Scientist: The target is an antibiotic biosynthesis monooxygenase from Frankiaceae, possibly a single domain of it: MVVVTRLRVPPGDAGTFRERAERALAVLAGERGYRWARLGRAVDDPELWMITSEWDGVGAWRRALSAFDVRMELTPLMAYAVDEPGAFEVLLAHDAAGGPARRGGSDLAADAATAAPGGGPSR

The starting binder is a nanobody: EVQLVESGGGVVQPGRSLRLSCAASGFTISSYSLHWVRQAPGKGLEWIGNIEIDGSISYNPSLKSLVTISRDDSTNTLYLQMNSLRAEDTAIYYCARADYGKSTAFYWGKGTLVTVSS

Here is the predicted structure of the unmutated complex.
Amino acid sequence: MVVVTRLRVPPGDAGTFRERAERALAVLAGERGYRWARLGRAVDDPELWMITSEWDGVGAWRRALSAFDVRMELTPLMAYAVDEPGAFEVLLAHDAAGGPARRGGSDLAADAATAAPGGGPSR
Amino acid sequence: EVQLVESGGGVVQPGRSLRLSCAASGFTISSYSLHWVRQAPGKGLEWIGNIEIDGSISYNPSLKSLVTISRDDSTNTLYLQMNSLRAEDTAIYYCARADYGKSTAFYWGKGTLVTVSS
């Protein structure tokens, strides 16, 4: 499963934001089911940033969001986040090193009940 | 539509207590995870704690002995009780609504300033 969070960061906040994002990624890396993460910035828009990460499944990602250290470090960054969906099931993956394409099993069965009730601004 | 309005800030002497309020409108606070966060002058944002939909509460360990979070569903209001205030607790205090199930959407209040000064 892949998470993509786009963030709008004012130029004056860029240095502080980067330091905080690095700490948040380090905390995410300690969570069960973590695979990798990337911190990036748009080539054509210096105020637009991206945090992306891959997890063993939706359950791993949702448990990571509930973890104490993750809530402590990640919550302040979300002040900059664009209000949009960012959690994606990986249906197919290809690597540059070759080898067979990897197909994901569906994680929807594990989190279907948690996605429906009390969901936020999924409008 | 969705609004969070913090209040109860002001100047207070060290050692005193203060209760902050976060009045919510446009949603029912018992249906979301609600957070308190603060930003001291010249510092980054610091997470204080949250209350979950099921009423369970978690605190930043460095602040746990000094703060208490509560929720009043009848007035749709979140509270932060702070005790034994110190100069280092001078900050703007914000409440936020989290939306689990999406990666990105938090709604933030404007903040209320607390100044701890003798």

How does it sit on the target?

Colleague: It has no reliably predicted position. All the structures and binding effects we discuss are computed predictions, with no laboratory measurement behind them. Residues are numbered sequentially along each chain, without an antibody numbering scheme.

Scientist: The first step puts aspartate in place of Glu52, in the binder's CDR2 loop. What does a shorter acid do?

Colleague: With the pose uncertain, Glu52 has no contacts to assign. The variant ranks about level with the start, which stays the parent sequence, the design that each substitution is made on and compared with. Asp52 finds no consistent partner on the target.

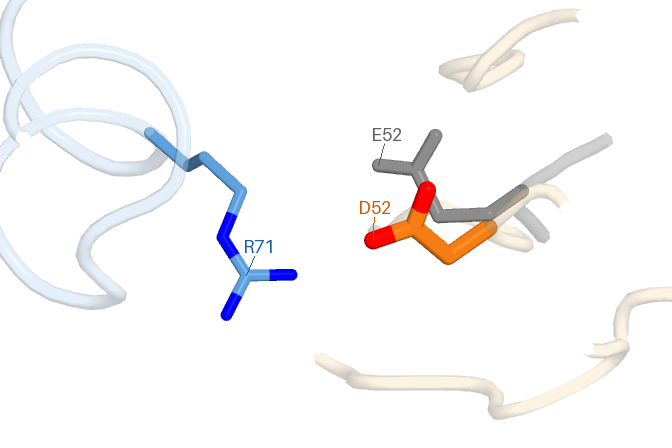
Aspartate in place of Glu52 with target Arg71, showing the old side chain in gray, the new one in orange and the target residue in blue. Here and below, any dashes link polar atoms that lie close in one sampled model; the description keeps to bonds found in a majority of the models.

Scientist: What about leucine in place of Phe106, in CDR3?

Colleague: The ring's contacts are likewise uncertain. This variant ranks lower and still lacks a dependable pose. A smaller side chain may offer less surface to bury, but there are no contacts to confirm that.

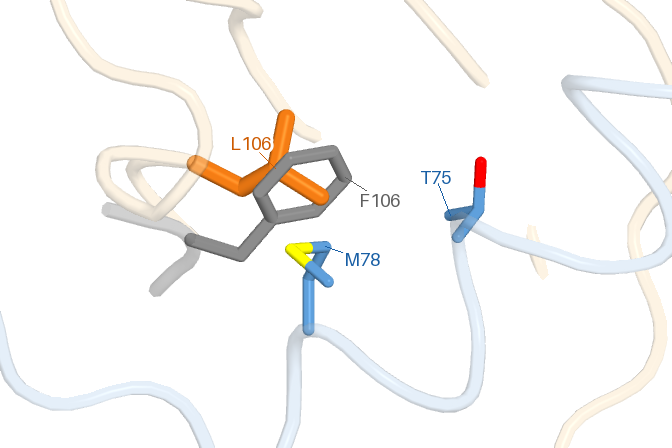
Leucine in place of Phe106, with target Thr75 and Met78.

Scientist: And glycine in place of Ser58, in CDR2?

Colleague: Ser58 has no established partner either. Predicted affinity rises, and Gly58 enters the parent sequence. It only grazes target Phe68, so direct contact hardly explains the gain. Removing the side chain may make room or let the backbone adjust.

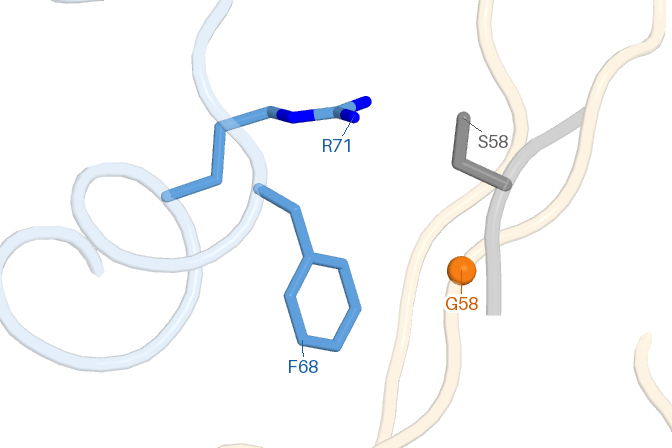
Glycine in place of Ser58, with target Phe68 and Arg71.

Scientist: On that background, what happens with arginine in place of Glu52?

Colleague: In the parent sequence, Glu52 now lies against target Arg71 and forms a salt bridge with it. The substitution brings a large predicted loss, and the binder can no longer be placed reliably. Reversing the charge probably turns attraction into repulsion.

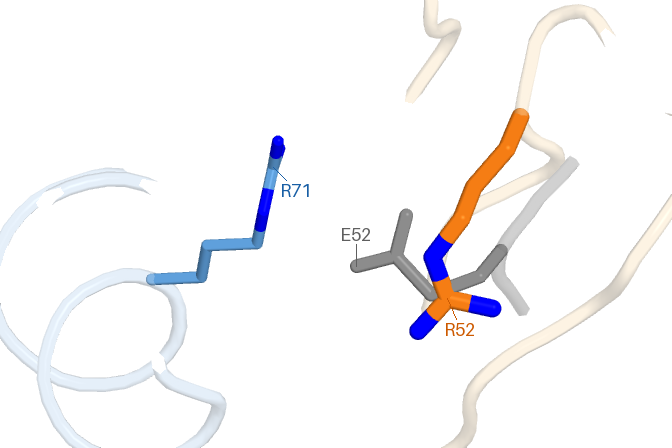
Arginine in place of Glu52, with target Arg71.

Scientist: Suppose there is phenylalanine in place of Gly58, which only brushes target Phe68.

Colleague: That is predicted to bind more weakly, and its pose is uncertain. Two aromatic rings can pack well together, but glycine outranks both serine and phenylalanine here, suggesting limited space or a need for backbone flexibility.

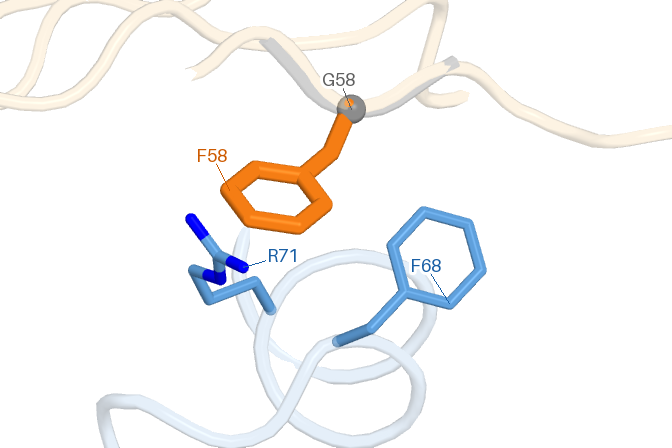
Phenylalanine in place of Gly58, laid onto the earlier design's pose, with target Phe68 and Arg71.

Scientist: How does proline in place of Thr104 fare in CDR3?

Colleague: Thr104 makes only glancing contact with target Val3, Trp61, Met78 and Glu84. The proline variant outperforms the parent sequence in silico and is carried forward. Pro104 rests against target Trp61 and Leu65, and the pose shifts. Binder Ser103 gains a hydrogen bond to the backbone of target Gly86, while binder Tyr100 loses one to target Thr75. Proline's nonpolar ring probably suits this hydrophobic patch, and it may also stiffen the loop.

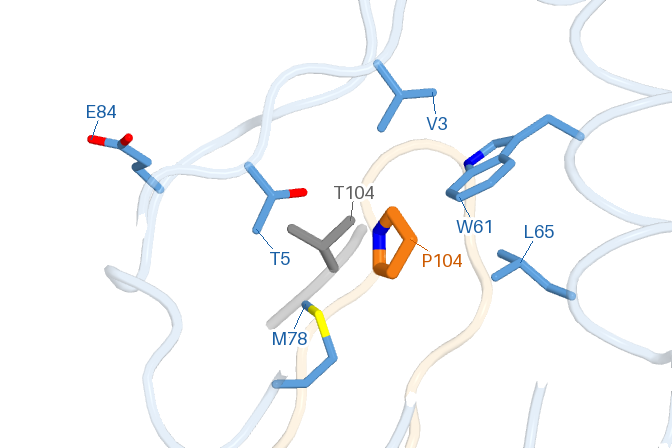
Proline in place of Thr104, with target Val3, Thr5, Trp61, Leu65, Met78 and Glu84.

Scientist: The next step is tyrosine in place of Asn50, in CDR2. What changes?

Colleague: Asn50 just reaches target Arg71. The ranking is essentially unchanged, so asparagine stays. Tyr50 does pack against that arginine, which shows that added contact need not bring a predicted gain.

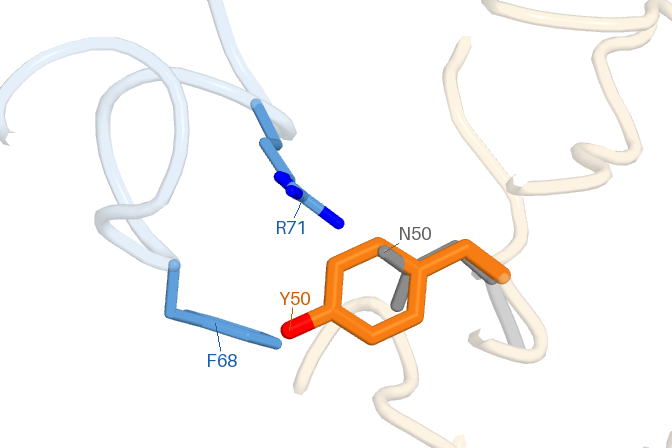
Tyrosine in place of Asn50, with target Phe68 and Arg71.

Scientist: What about isoleucine in place of Ser103, in CDR3?

Colleague: Ser103 sits against Pro85 in a target loop and hydrogen bonds to the backbone of that loop's Gly86 and Ala87. Predicted affinity falls sharply, and no trustworthy pose emerges. Isoleucine has no hydroxyl to offer the backbone, and its branched bulk probably crowds the loop.

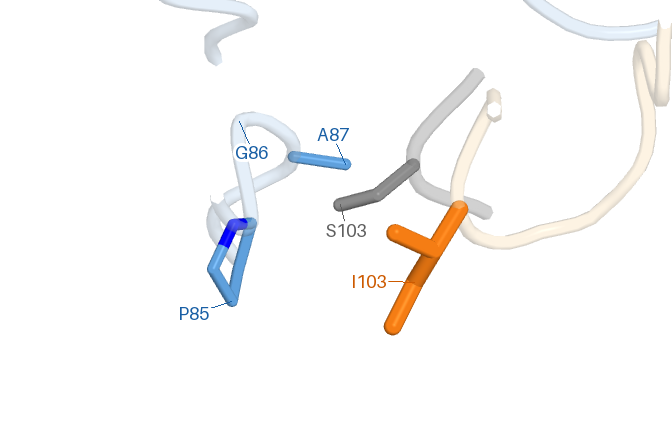
Isoleucine in place of Ser103, laid onto the earlier design's pose, with target Pro85, Gly86 and Ala87.

Scientist: Over in CDR1, what does glycine in place of His35 do?

Colleague: His35 packs against target Arg71 and Thr75. The glycine variant ranks far lower, with its position on the target unresolved. Deleting the ring may leave a cavity or remove support for the binder's neighbouring loops.

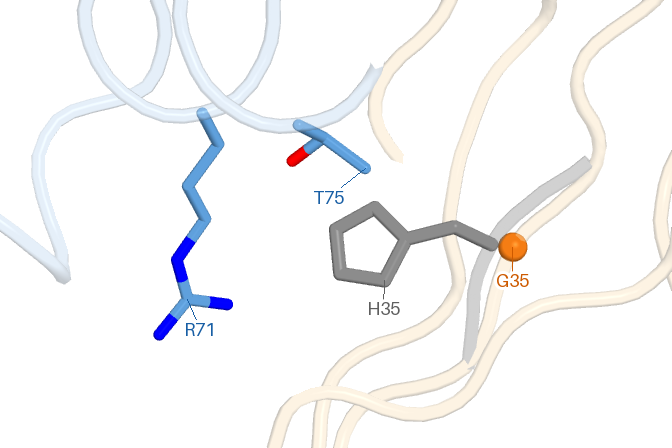
Glycine in place of His35, laid onto the earlier design's pose, with target Arg71 and Thr75.

Scientist: And leucine in place of His35, facing those same two target residues?

Colleague: It underperforms badly in silico, again without a settled pose. Leucine keeps much of the bulk, so filling space seems insufficient. Histidine's polarity or flat shape may matter beside these polar target residues.

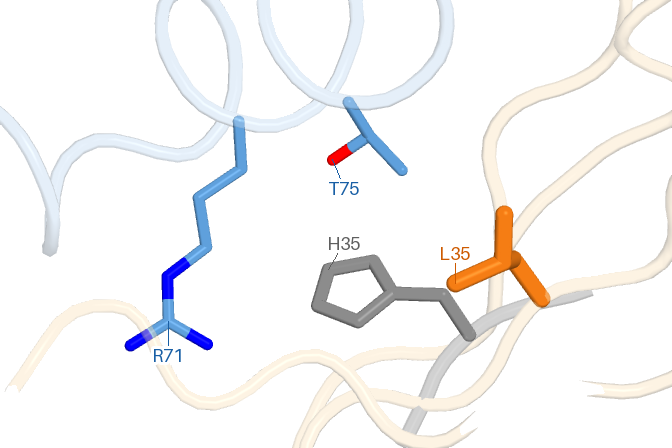
Leucine in place of His35, with target Arg71 and Thr75.

Scientist: Back in CDR3, how about glutamate in place of Phe106?

Colleague: In the current parent sequence, the ring lies on Thr75 and Met78 in a helical stretch of the target. The variant is predicted to bind far more weakly and has no clear placement. Burying a charge against methionine is probably costly. Since leucine also ranks lower, though on the starting background, the position seems to favor a large aromatic surface.

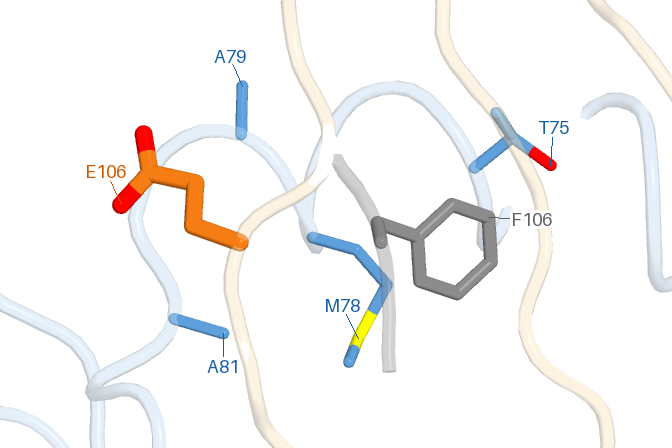
Glutamate in place of Phe106, laid onto the earlier design's pose, with target Thr75, Met78, Ala79 and Ala81.

Scientist: What comes of tryptophan in place of Glu52?

Colleague: Glu52 still holds its salt bridge to target Arg71 in the parent sequence. The predicted loss is large, and the pose becomes uncertain. Tryptophan can stack on arginine, but it cannot pair charges and may be too bulky here. Both substitutions that remove the acid rank far lower, whereas aspartate is neutral in effect on the starting design, which points to the negative charge.

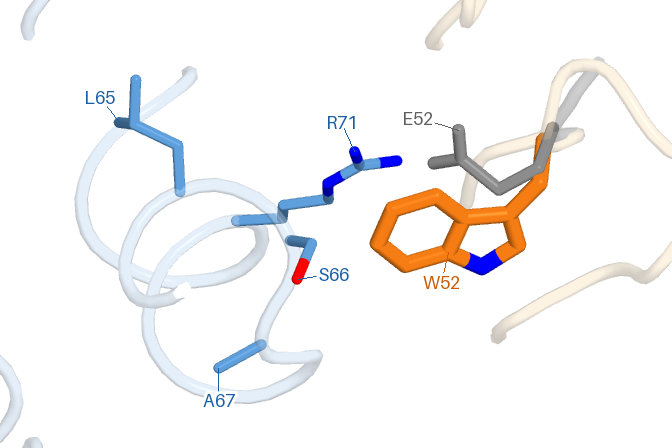
Tryptophan in place of Glu52, laid onto the earlier design's pose, with target Leu65, Ser66, Ala67 and Arg71.

Scientist: Take aspartate in place of His35, whose ring meets target Arg71 and Thr75. How does that rank?

Colleague: It ranks lower, though less severely than glycine or leucine. Asp35 forms a salt bridge with target Arg71, and both packs against and hydrogen bonds to target Thr75. The binder shifts, and its Tyr100 gains a hydrogen bond to target Arg71. However, binder Leu45 leaves target Tyr80, and binder Ser103 loses its hydrogen bond to the backbone of target Gly86. A polar residue seems better tolerated here, but the losses elsewhere may outweigh its new contacts.

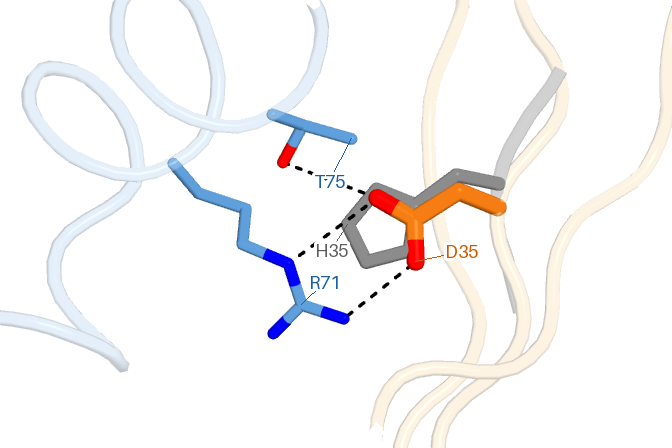
Aspartate in place of His35, with target Arg71 and Thr75.

Scientist: What about leucine in place of Lys102, in CDR3?

Colleague: Lys102 only skims target Val58, Trp61, Arg62 and Ala87. Predicted affinity rises greatly, and Leu102 joins the parent sequence. It packs against target Val58, Trp61 and Arg62, and its backbone hydrogen bonds to that tryptophan. Leucine probably suits the nonpolar valine and indole surfaces, and removing a positive charge beside the arginine may also help.

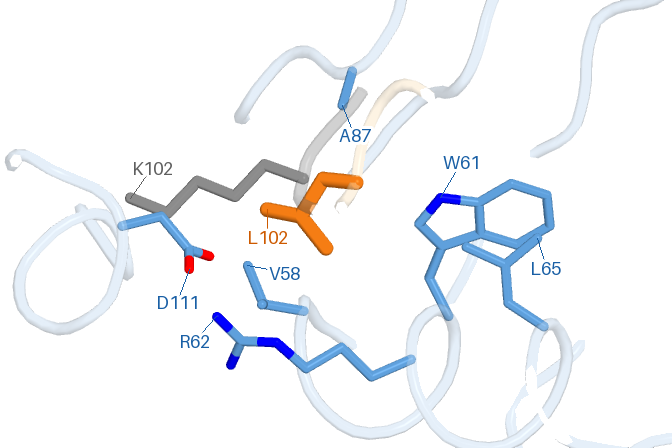
Leucine in place of Lys102, with target residues including Val58, Trp61, Arg62 and Ala87.

Scientist: And next door, glutamate in place of Gly101?

Colleague: Gly101 makes faint contact with target Leu65. The variant ranks far lower and cannot be positioned with confidence. So slight a contact does not explain this. The loop may need glycine's backbone freedom, or lack room for a charged side chain.

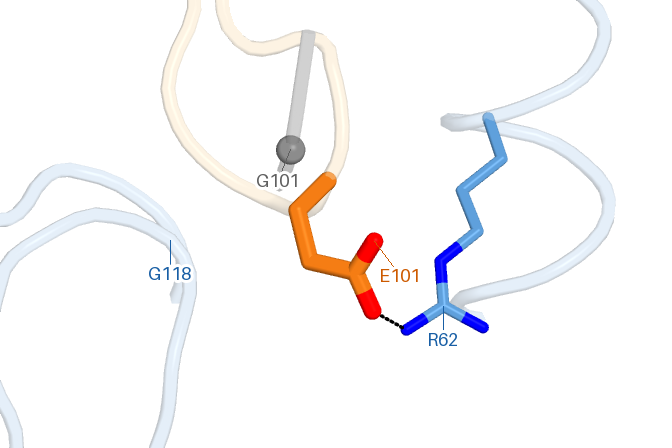
Glutamate in place of Gly101, with target Arg62 and Gly118.

Scientist: Which design ranks highest overall?

Colleague: The one with glycine in place of Ser58, leucine in place of Lys102 and proline in place of Thr104. It ranks far higher than the start and has a confidently predicted interface. Its sequence is: EVQLVESGGGVVQPGRSLRLSCAASGFTISSYSLHWVRQAPGKGLEWIGNIEIDGSIGYNPSLKSLVTISRDDSTNTLYLQMNSLRAEDTAIYYCARADYGLSPAFYWGKGTLVTVSS

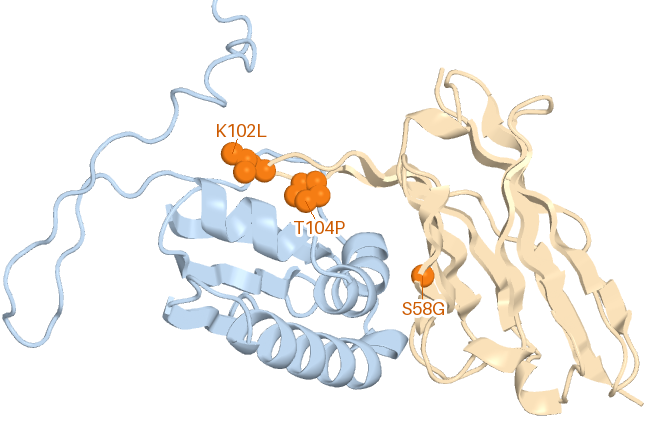
The whole final complex, with the target in pale blue, the binder in pale orange and the side chains that differ from the start as orange spheres.

Scientist: So what does this target want from a binder?

Colleague: The predictions favor a CDR3 that lays nonpolar side chains on the target's helices: leucine at 102 against target Val58, Trp61 and Arg62, proline at 104 against target Leu65, and phenylalanine at 106 against target Thr75 and Met78. The binder's framework extends that surface, with Leu45, Trp47, Asn60, Pro61 and Trp108 together covering target Phe68, Met72, Thr75, Pro76, Met78, Ala79 and Tyr80, although no step tests those framework positions.

They also favor three polar residues on the binder: an acid at 52 paired with target Arg71, serine at 103 for the backbone of target Gly86 and Ala87, and histidine at 35 against target Thr75. Glycine is preferred at binder positions 58 and 101, among the few options tried.

On the binder, they argue against removing the acid at 52, replacing His35, adding bulk at 58 or 103, and placing glutamate at 101 or 106 or lysine at 102. Even a new salt bridge can come with a predicted loss when the rest of the interface moves.